# Varying an antibody Fv against a phosphopantetheine binding protein

The target is a phosphopantetheine binding protein from Streptomycetaceae: MTAPMSSGPTLQEFTALCADILGVPELAPESNFFDEGGDSISAARLAVELDERWELQIDMFEIFTAANIHELHSGMSEALSVE

The starting Fv, numbered sequentially along each chain, is: VH: EVQLVESGGGLVQPGGSLRLSCAASGFTISSSTVHWVRQAPGKGLEWVAYIRLQYGETSYADSVKGRFTISADTSKNTAYLQMNSLRAEDTAVYYCARVEVGYTEALDYWGQGTLVTVSS VL: DIQMTQSPSSLSASVGDRVTITCRASQSIAYSLAWYQQKPGKAPKLLIYSASKLFSGVPSRFSGSRSGTDFTLTISSLQPEDFATYYCQQYLFAPYTFGQGTKVEIK

A model of the two together, with the target as the first chain:
Amino acid sequence: MTAPMSSGPTLQEFTALCADILGVPELAPESNFFDEGGDSISAARLAVELDERWELQIDMFEIFTAANIHELHSGMSEALSVE
Amino acid sequence: EVQLVESGGGLVQPGGSLRLSCAASGFTISSSTVHWVRQAPGKGLEWVAYIRLQYGETSYADSVKGRFTISADTSKNTAYLQMNSLRAEDTAVYYCARVEVGYTEALDYWGQGTLVTVSS
Amino acid sequence: DIQMTQSPSSLSASVGDRVTITCRASQSIAYSLAWYQQKPGKAPKLLIYSASKLFSGVPSRFSGSRSGTDFTLTISSLQPEDFATYYCQQYLFAPYTFGQGTKVEIK
């Protein structure tokens, strides 16, 4: 079975990426990126990884203002749906 | 109308100190990020420092760390650059510029600049 | 620190020419690249942000593009008011370094 790489990370993939960037073993999708130890440097690293892996453009403003990882992921999925 | 006005530039001896001001109008700096960028005569732009007032975060270029301090007084809607232990290579026009919340981190409004000359 | 290598240092062009200026980042900056225009004795003005997005009020003859860590500012048909120095800046990782600038002169 093949799944084309077409639109961005799944929530599970995104949550795992955030955990890896923050250096923690796991995160809940309801966790806030900055409450879990995120800062401007780790947010910039997240932006680089999303660009490199999925060619996904995300502004630092969006990362700073999302209530939790799930909301941030949902916002990215909506942006990809809009032409 | 959004405006940034720098002041406090002038002639100062090496080793001396100077405080620059960046007075903002038409927006509130407390929800903004303010930058200082300098340009030596005939040279390019060099980023100096920022203060991200929403989070109280500051950052400095290596060339000014330990000598320059960026701060703000939100009641006066004004940012400051305290420059100590000044050197000849600090001679430049100093601009303040801002990042508007809800945009990117690009510098969308700049002041007119204030000249600092460090010379014996 | 991220180095921003801008080229050319200067160029001569005529009104109506297509002008291309490039900027290379020493490491990934994703899309966090701005272009500024500066005229003598004046502060810089923002032209392009997020590598390719046109800032409000900027004429549509200006455009930006990205290929990996290579970024391009294009002026599709040069106008008399476009003779200026142009700078790129990365704004992903502090220090937020600028390119060395490109002076666009009248031929």

All structures and binding effects described here come from prediction rather than measurement.

## CDR-H3 and the light-chain loops

With heavy-chain Y103→K and light-chain Y31→S, predicted affinity for the target is about the same. Heavy-chain 103 stays peripheral, grazing target D59 instead of F61. At light-chain 31, a hydrogen bond to target Q57 replaces ring packing against it, perhaps an even trade. The starting design remains the parent, the best design so far and the basis for the next variant.

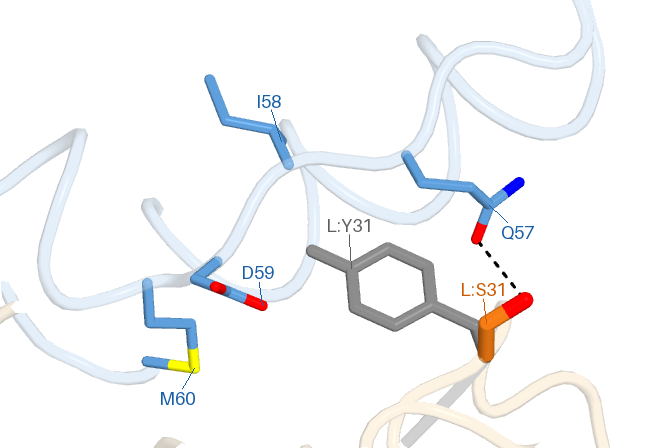
Light-chain Y31→S near target Q57 and D59, with the old side chain gray, the new one orange and target residues blue. Throughout, dashed lines are the polar contacts of just the one model drawn; only those that persist from model to model count as bonds in the text.

The light-chain F93→L variant shows far better predicted binding and becomes the parent. In CDR-L3, the phenylalanine lay against target A44, R45 and V48, whereas leucine settles on S40, I41 and A44. Across the interface, heavy-chain T104 and the backbone of heavy-chain E105 gain hydrogen bonds to target D59, and that glutamate also reaches target F61. A smaller, branched side chain may fit this helical surface better, letting CDR-H3 seat more closely.

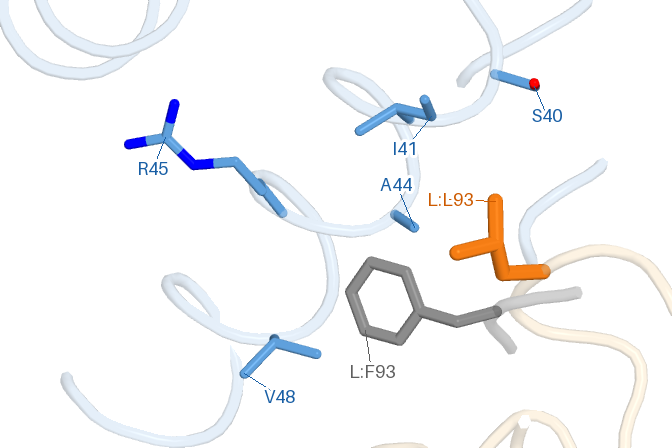
Light-chain F93→L beside target S40, I41, A44, R45 and V48.

The model suggests that light-chain S28→W, Y31→T and Y91→K together leave affinity far lower than before, with no reliable pose. In the parent, light-chain S28 skims target V48 and D51, light-chain Y31 rests on target L56 and Q57, and light-chain Y91 both packs against and hydrogen-bonds to target D59. Lysine could complement that aspartate's charge but cannot reproduce the ring's packing. The three effects cannot be separated, and the parent stands.

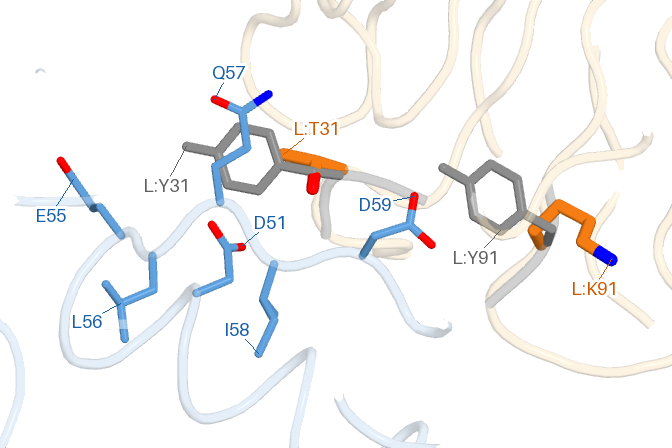
Light-chain Y31→T and Y91→K, laid onto the parent's pose, near target L56, Q57 and D59.

## CDR-H2 and the surrounding loops

The modelled interaction between the target and the heavy-chain R52→F variant suffers, so the mutation is dropped. Arginine lay against target F64, while phenylalanine turns to F61, as do heavy-chain T33, V99 and V101. Meanwhile, heavy-chain T104 and E105 lose their hydrogen bonds to target D59. The added hydrophobic packing apparently does not repay that loss.

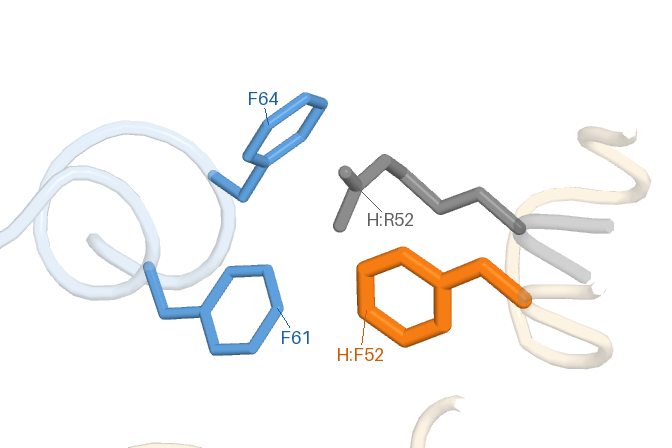
Heavy-chain R52→F beside target F61 and F64.

Combining heavy-chain V99→N and Y103→K with light-chain Y31→S increases predicted affinity, and all three pass into the new parent. Heavy-chain 99 has no lasting target contact in either form, and 103 still only brushes target D59 and F61. Light-chain S31 retains target Q57 but gives up L56. Elsewhere, heavy-chain Y55 gains packing on target F64, while light-chain S50 and S52 lose hydrogen bonds to target Q57. Y103→K and Y31→S were neutral as a pair, but on a different parent, so V99→N cannot take sole credit.

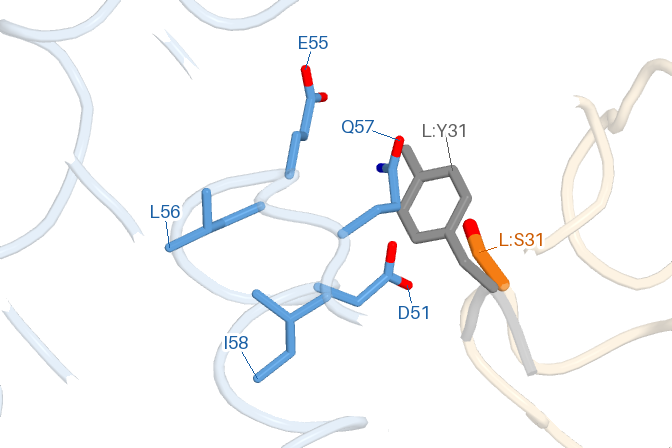
Light-chain Y31→S beside target L56 and Q57.

The variant carrying heavy-chain Q54→F with light-chain S31→G and L93→F shows much poorer predicted binding and is set aside. Phenylalanine cannot make the hydrogen bond from heavy-chain Q54 to the backbone of target F64, and glycine keeps little of the contact with target Q57. Light-chain F93 leaves target S40 and I41 for V48, which light-chain L92 loses. This fits the earlier preference for leucine, though the other mutations may contribute.

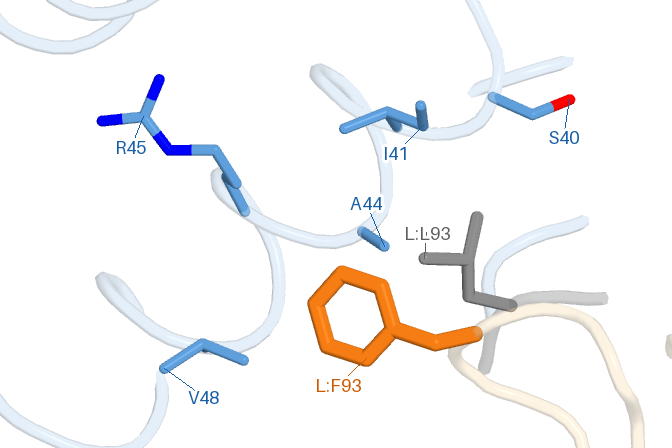
Light-chain L93→F near target S40, I41, A44 and V48.

The model suggests that heavy-chain R52→S and Q54→I with light-chain L93→W leave affinity far below the parent's, and it finds no dependable pose. Serine is probably too short to cover target F64 as arginine does, and isoleucine has no polar group to offer that residue's backbone. Tryptophan may also crowd target S40, I41 and A44. None is kept.

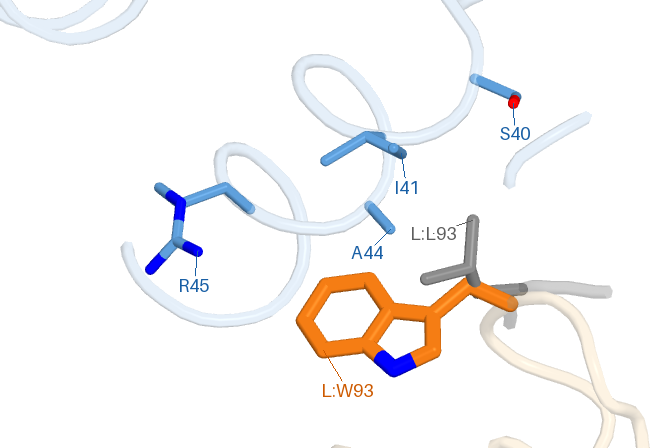
Light-chain L93→W near target S40, I41, A44 and R45.

## The light-chain face and the region around target D59

The predicted interaction suffers greatly with light-chain S28→F, L92→I and L93→G, and the parent is retained. No pose is convincing enough to read new contacts from. The original leucines together cover target S40, I41, A44 and V48, while light-chain S28 sits loosely by target V48, D51 and E52. Glycine removes a packing side chain and isoleucine reshapes its neighbor, plausibly undoing the fit to the helix.

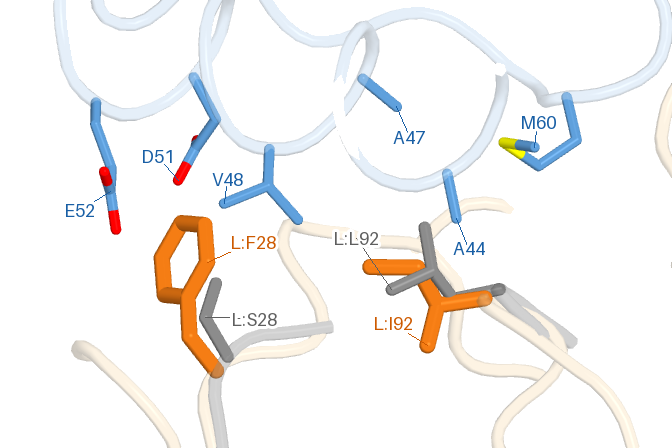
Light-chain L92→I and S28→F, laid onto the parent's pose, near target A44, V48, D51 and E52.

With heavy-chain E105→D and light-chain Y49→R, predicted affinity decreases, and neither is adopted. The glutamate bonded through its backbone to target D59 and lay across M60, F61 and F64. The shorter aspartate bonds to the backbone of target F61 but puts negative charge near D59, probably causing repulsion. The framework arginine loses tyrosine's faint contact with target D59 and forms no salt bridge. Heavy-chain E57 and T104 also lose their hydrogen bonds to target S40 and D59, respectively.

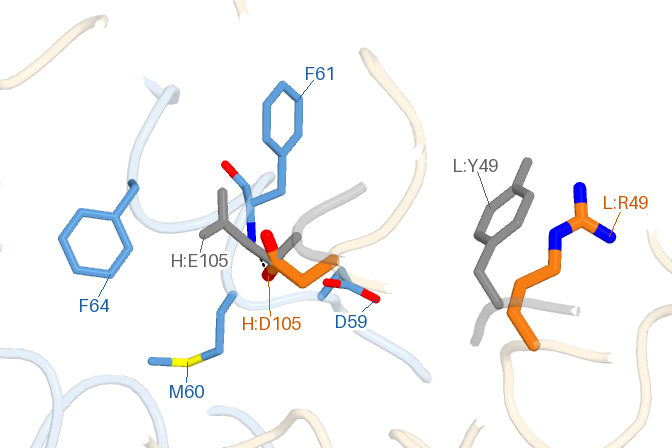
Heavy-chain E105→D and light-chain Y49→R near target D59, M60, F61 and F64.

The variant with heavy-chain R52→G and K103→R plus light-chain S50→G shows far poorer predicted binding and is discarded. None of the new residues holds a target contact. The glycines forfeit packing on target F64 and a hydrogen bond to D59, respectively. Heavy-chain Y55 also lets go of target F34 and F64, and the charge of heavy-chain E105 approaches target D59. Removing side chains seems to unsettle their neighbors too.

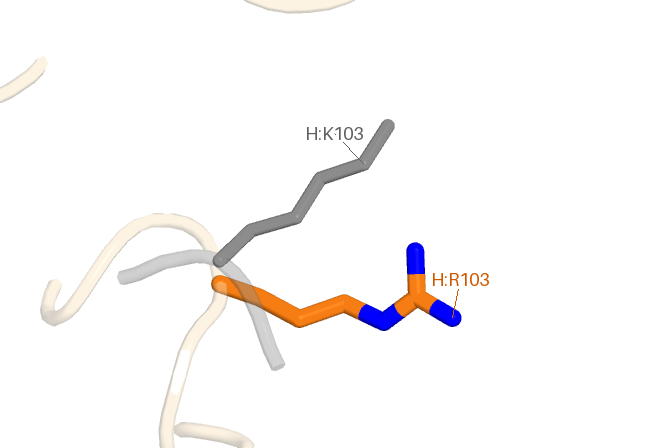
Heavy-chain K103→R, with the parent laid onto the new pose and no target residue close enough to draw.

The model suggests that heavy-chain Y55→K with light-chain S32→D and L93→F leaves affinity much lower, so the parent stays. Lysine still lies against target F64, but lacks tyrosine's hydrogen bond to that backbone and its packing on F34. Light-chain 32, formerly just touching target M60, now brings a like charge toward D59. Light-chain F93 again trades target S40 and I41 for V48. Each is a plausible liability.

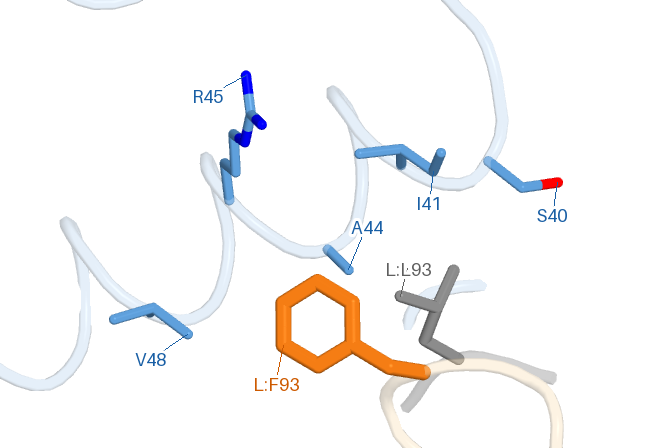
Light-chain L93→F beside target S40, I41, A44 and V48.

The computed interaction suffers severely with heavy-chain E57→T and K103→L plus light-chain S50→A, which are not carried forward. The complex has no trustworthy pose. In the parent, heavy-chain E57 hydrogen-bonds to target S40 and light-chain S50 to target D59. Threonine may lack the reach, and alanine lacks the hydroxyl. Heavy-chain K103 has little direct contact to lose, though its charge may suit the nearby target D59.

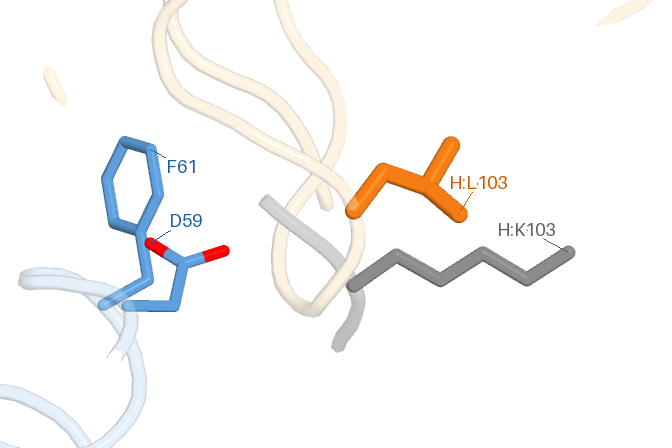
Heavy-chain K103→L near target D59 and F61.

With light-chain S28→A, S32→I and L92→F, predicted affinity decreases sharply and the pose becomes uncertain, leaving the parent in place. Both serines touched the target only lightly, whereas light-chain L92 nestled against target A44 and V48. The larger residues at 32 and 92 might crowd the interface, but neither is tested alone.

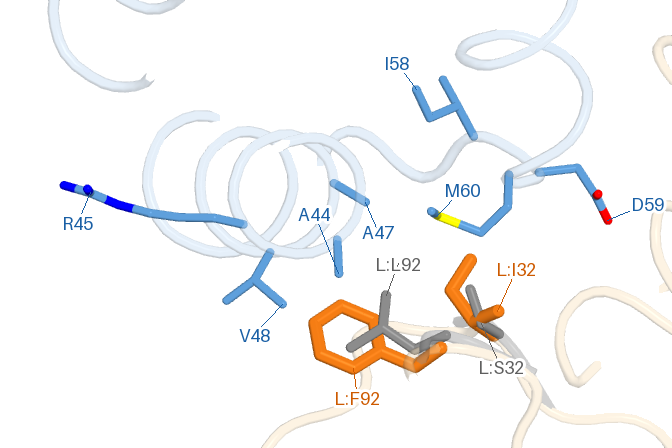
Light-chain L92→F and S32→I, laid onto the parent's pose, near target A44, V48 and M60.

The light-chain A94→T variant shows much poorer predicted binding and is dropped. Neither residue makes a steady target contact, so the contacts do not explain the result. A β-branched side chain might distort CDR-L3 beside its two leucines, but that is conjecture.

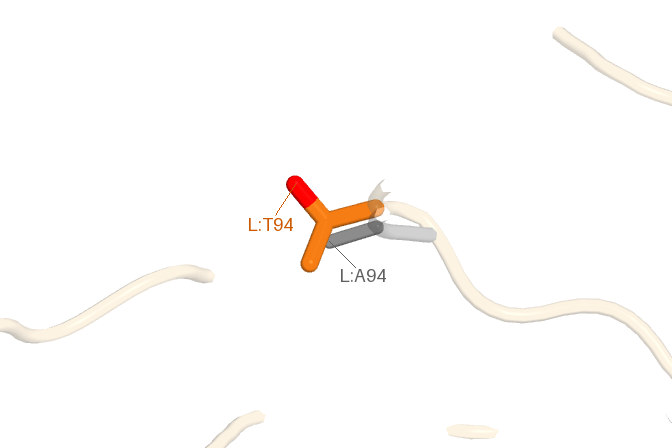
Light-chain A94→T, with no target residue close enough to draw.

## The heavy-chain face over target F34, F61 and F64

The model suggests that heavy-chain R52→F, applied to the current parent, leaves affinity far lower than before. Packing moves from target F64 to F61 and T65, and the pose shifts. Heavy-chain Y55 loses target F34 and its bond to the F64 backbone, while heavy-chain E57 loses its bond to target S40. With two parents giving the same direction of effect, arginine appears to help position CDR-H2, and it stays.

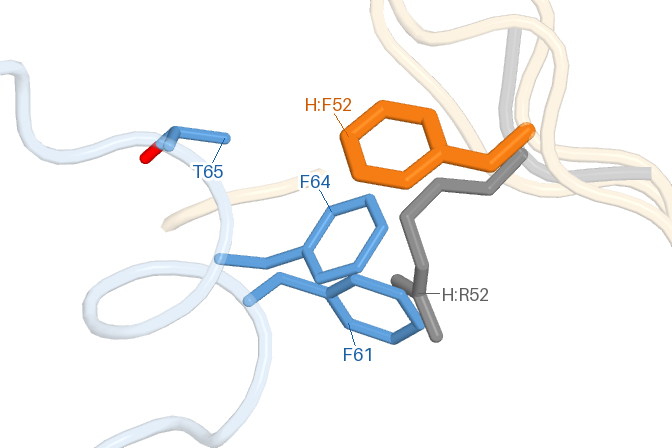
Heavy-chain R52→F near target F61, F64 and T65, with the parent laid onto the new pose.

The predicted interaction with the heavy-chain K103→S and E105→L variant suffers greatly, and the parent is kept. Serine merely brushes target F61, without lysine's slight contact with D59. Leucine still covers target M60 and F64, but the backbone bond to D59 and the packing on F61 disappear. Heavy-chain T104 and Y55 lose hydrogen bonds too, suggesting that hydrophobic contact alone cannot hold this arrangement.

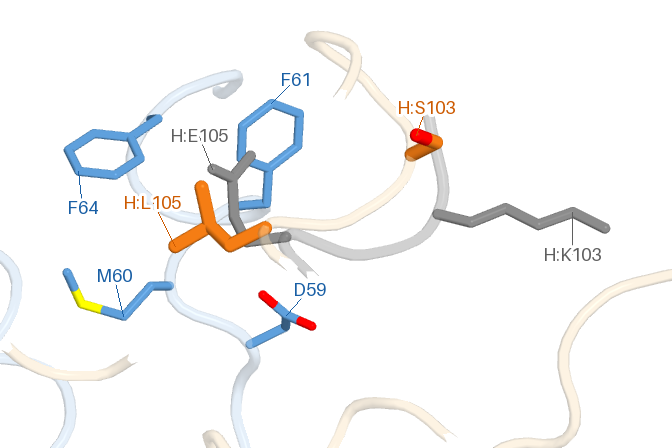
Heavy-chain E105→L and K103→S near target D59, M60, F61 and F64.

With heavy-chain Y55→Q and E105→F, predicted affinity falls steeply, and the pair is discarded. Phenylalanine preserves glutamate's packing on target M60, F61 and F64, but the backbone bond to D59 is lost. Glutamine keeps none of tyrosine's contacts with target F34 and F64.

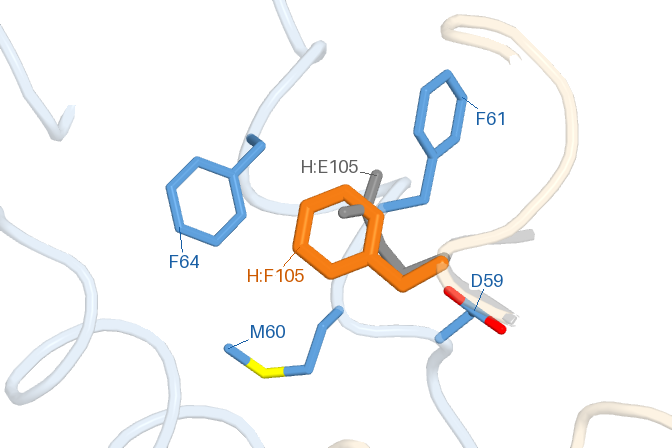
Heavy-chain E105→F beside target D59, M60, F61 and F64.

The heavy-chain Y55→Q and L107→I variant shows better predicted binding, and both mutations are kept. Here glutamine retains packing on target F34 and the hydrogen bond to the F64 backbone, giving up only tyrosine's packing on F64. Heavy-chain 107 has no steady target contact before or after, so the contacts neither explain the gain nor assign credit. Glutamine's fit here suggests that the preceding loss stems from E105→F or from that particular pairing.

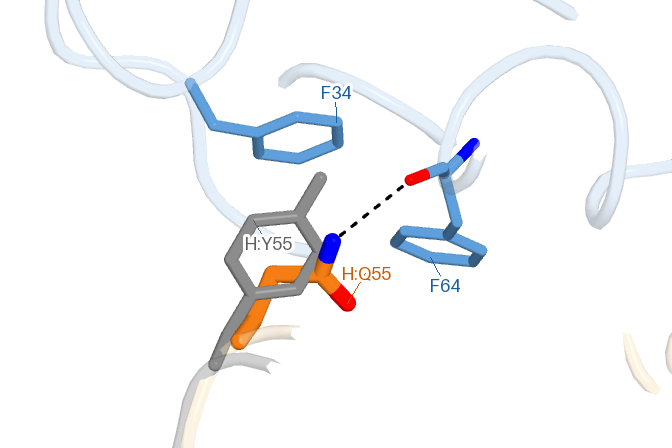
Heavy-chain Y55→Q beside target F34 and F64.

## The resulting interface

This variant is the best overall, with a confidently modelled interface and far better predicted binding than the start. It carries heavy-chain Y55→Q, V99→N, Y103→K and L107→I, with light-chain Y31→S and F93→L.

Its sequence is: VH: EVQLVESGGGLVQPGGSLRLSCAASGFTISSSTVHWVRQAPGKGLEWVAYIRLQQGETSYADSVKGRFTISADTSKNTAYLQMNSLRAEDTAVYYCARNEVGKTEAIDYWGQGTLVTVSS VL: DIQMTQSPSSLSASVGDRVTITCRASQSIASSLAWYQQKPGKAPKLLIYSASKLFSGVPSRFSGSRSGTDFTLTISSLQPEDFATYYCQQYLLAPYTFGQGTKVEIK

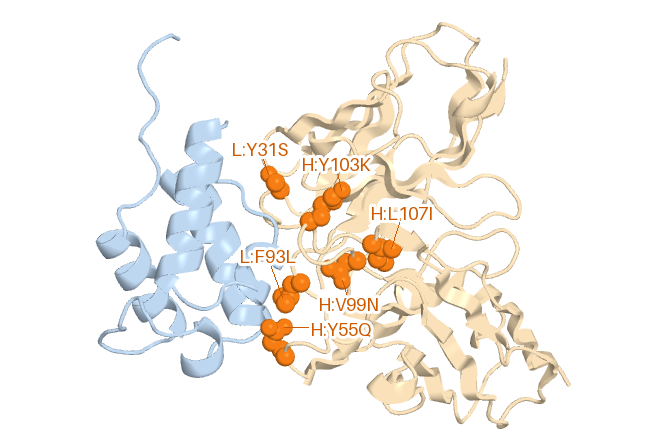
The final complex, with the target pale blue, the binder pale orange and side chains that differ from the start shown as orange spheres.

Against the target helix running from S40 to V48, the predictions favor medium-sized aliphatic side chains, namely leucines at light-chain 92 and 93. The evidence is clearest at 93, where leucine alone makes a large improvement over phenylalanine. Nearby, light-chain A30 packs on target D51 and R66 forms a salt bridge with it, although neither position was varied. A small serine at light-chain 31 suffices for target Q57.

At target D59, the predictions favor hydrogen-bond donors: heavy-chain T104, the backbone of heavy-chain E105, and light-chain S50 and Y91. Glutamate at heavy-chain 105 also spans target M60, F61 and F64, and every variant replacing it fares worse, though always with another mutation present. In CDR-H2, the favored residues are arginine at 52 against target F64, a residue at 55 that can both touch target F34 and bond to the F64 backbone, and glutamate at 57 reaching target S40.

The predictions disfavor phenylalanine at heavy-chain 52 or light-chain 93, and threonine at light-chain 94. On less direct evidence, they also argue against bringing negative charge close to target D59 or trading its hydrogen bonds for extra hydrophobic packing.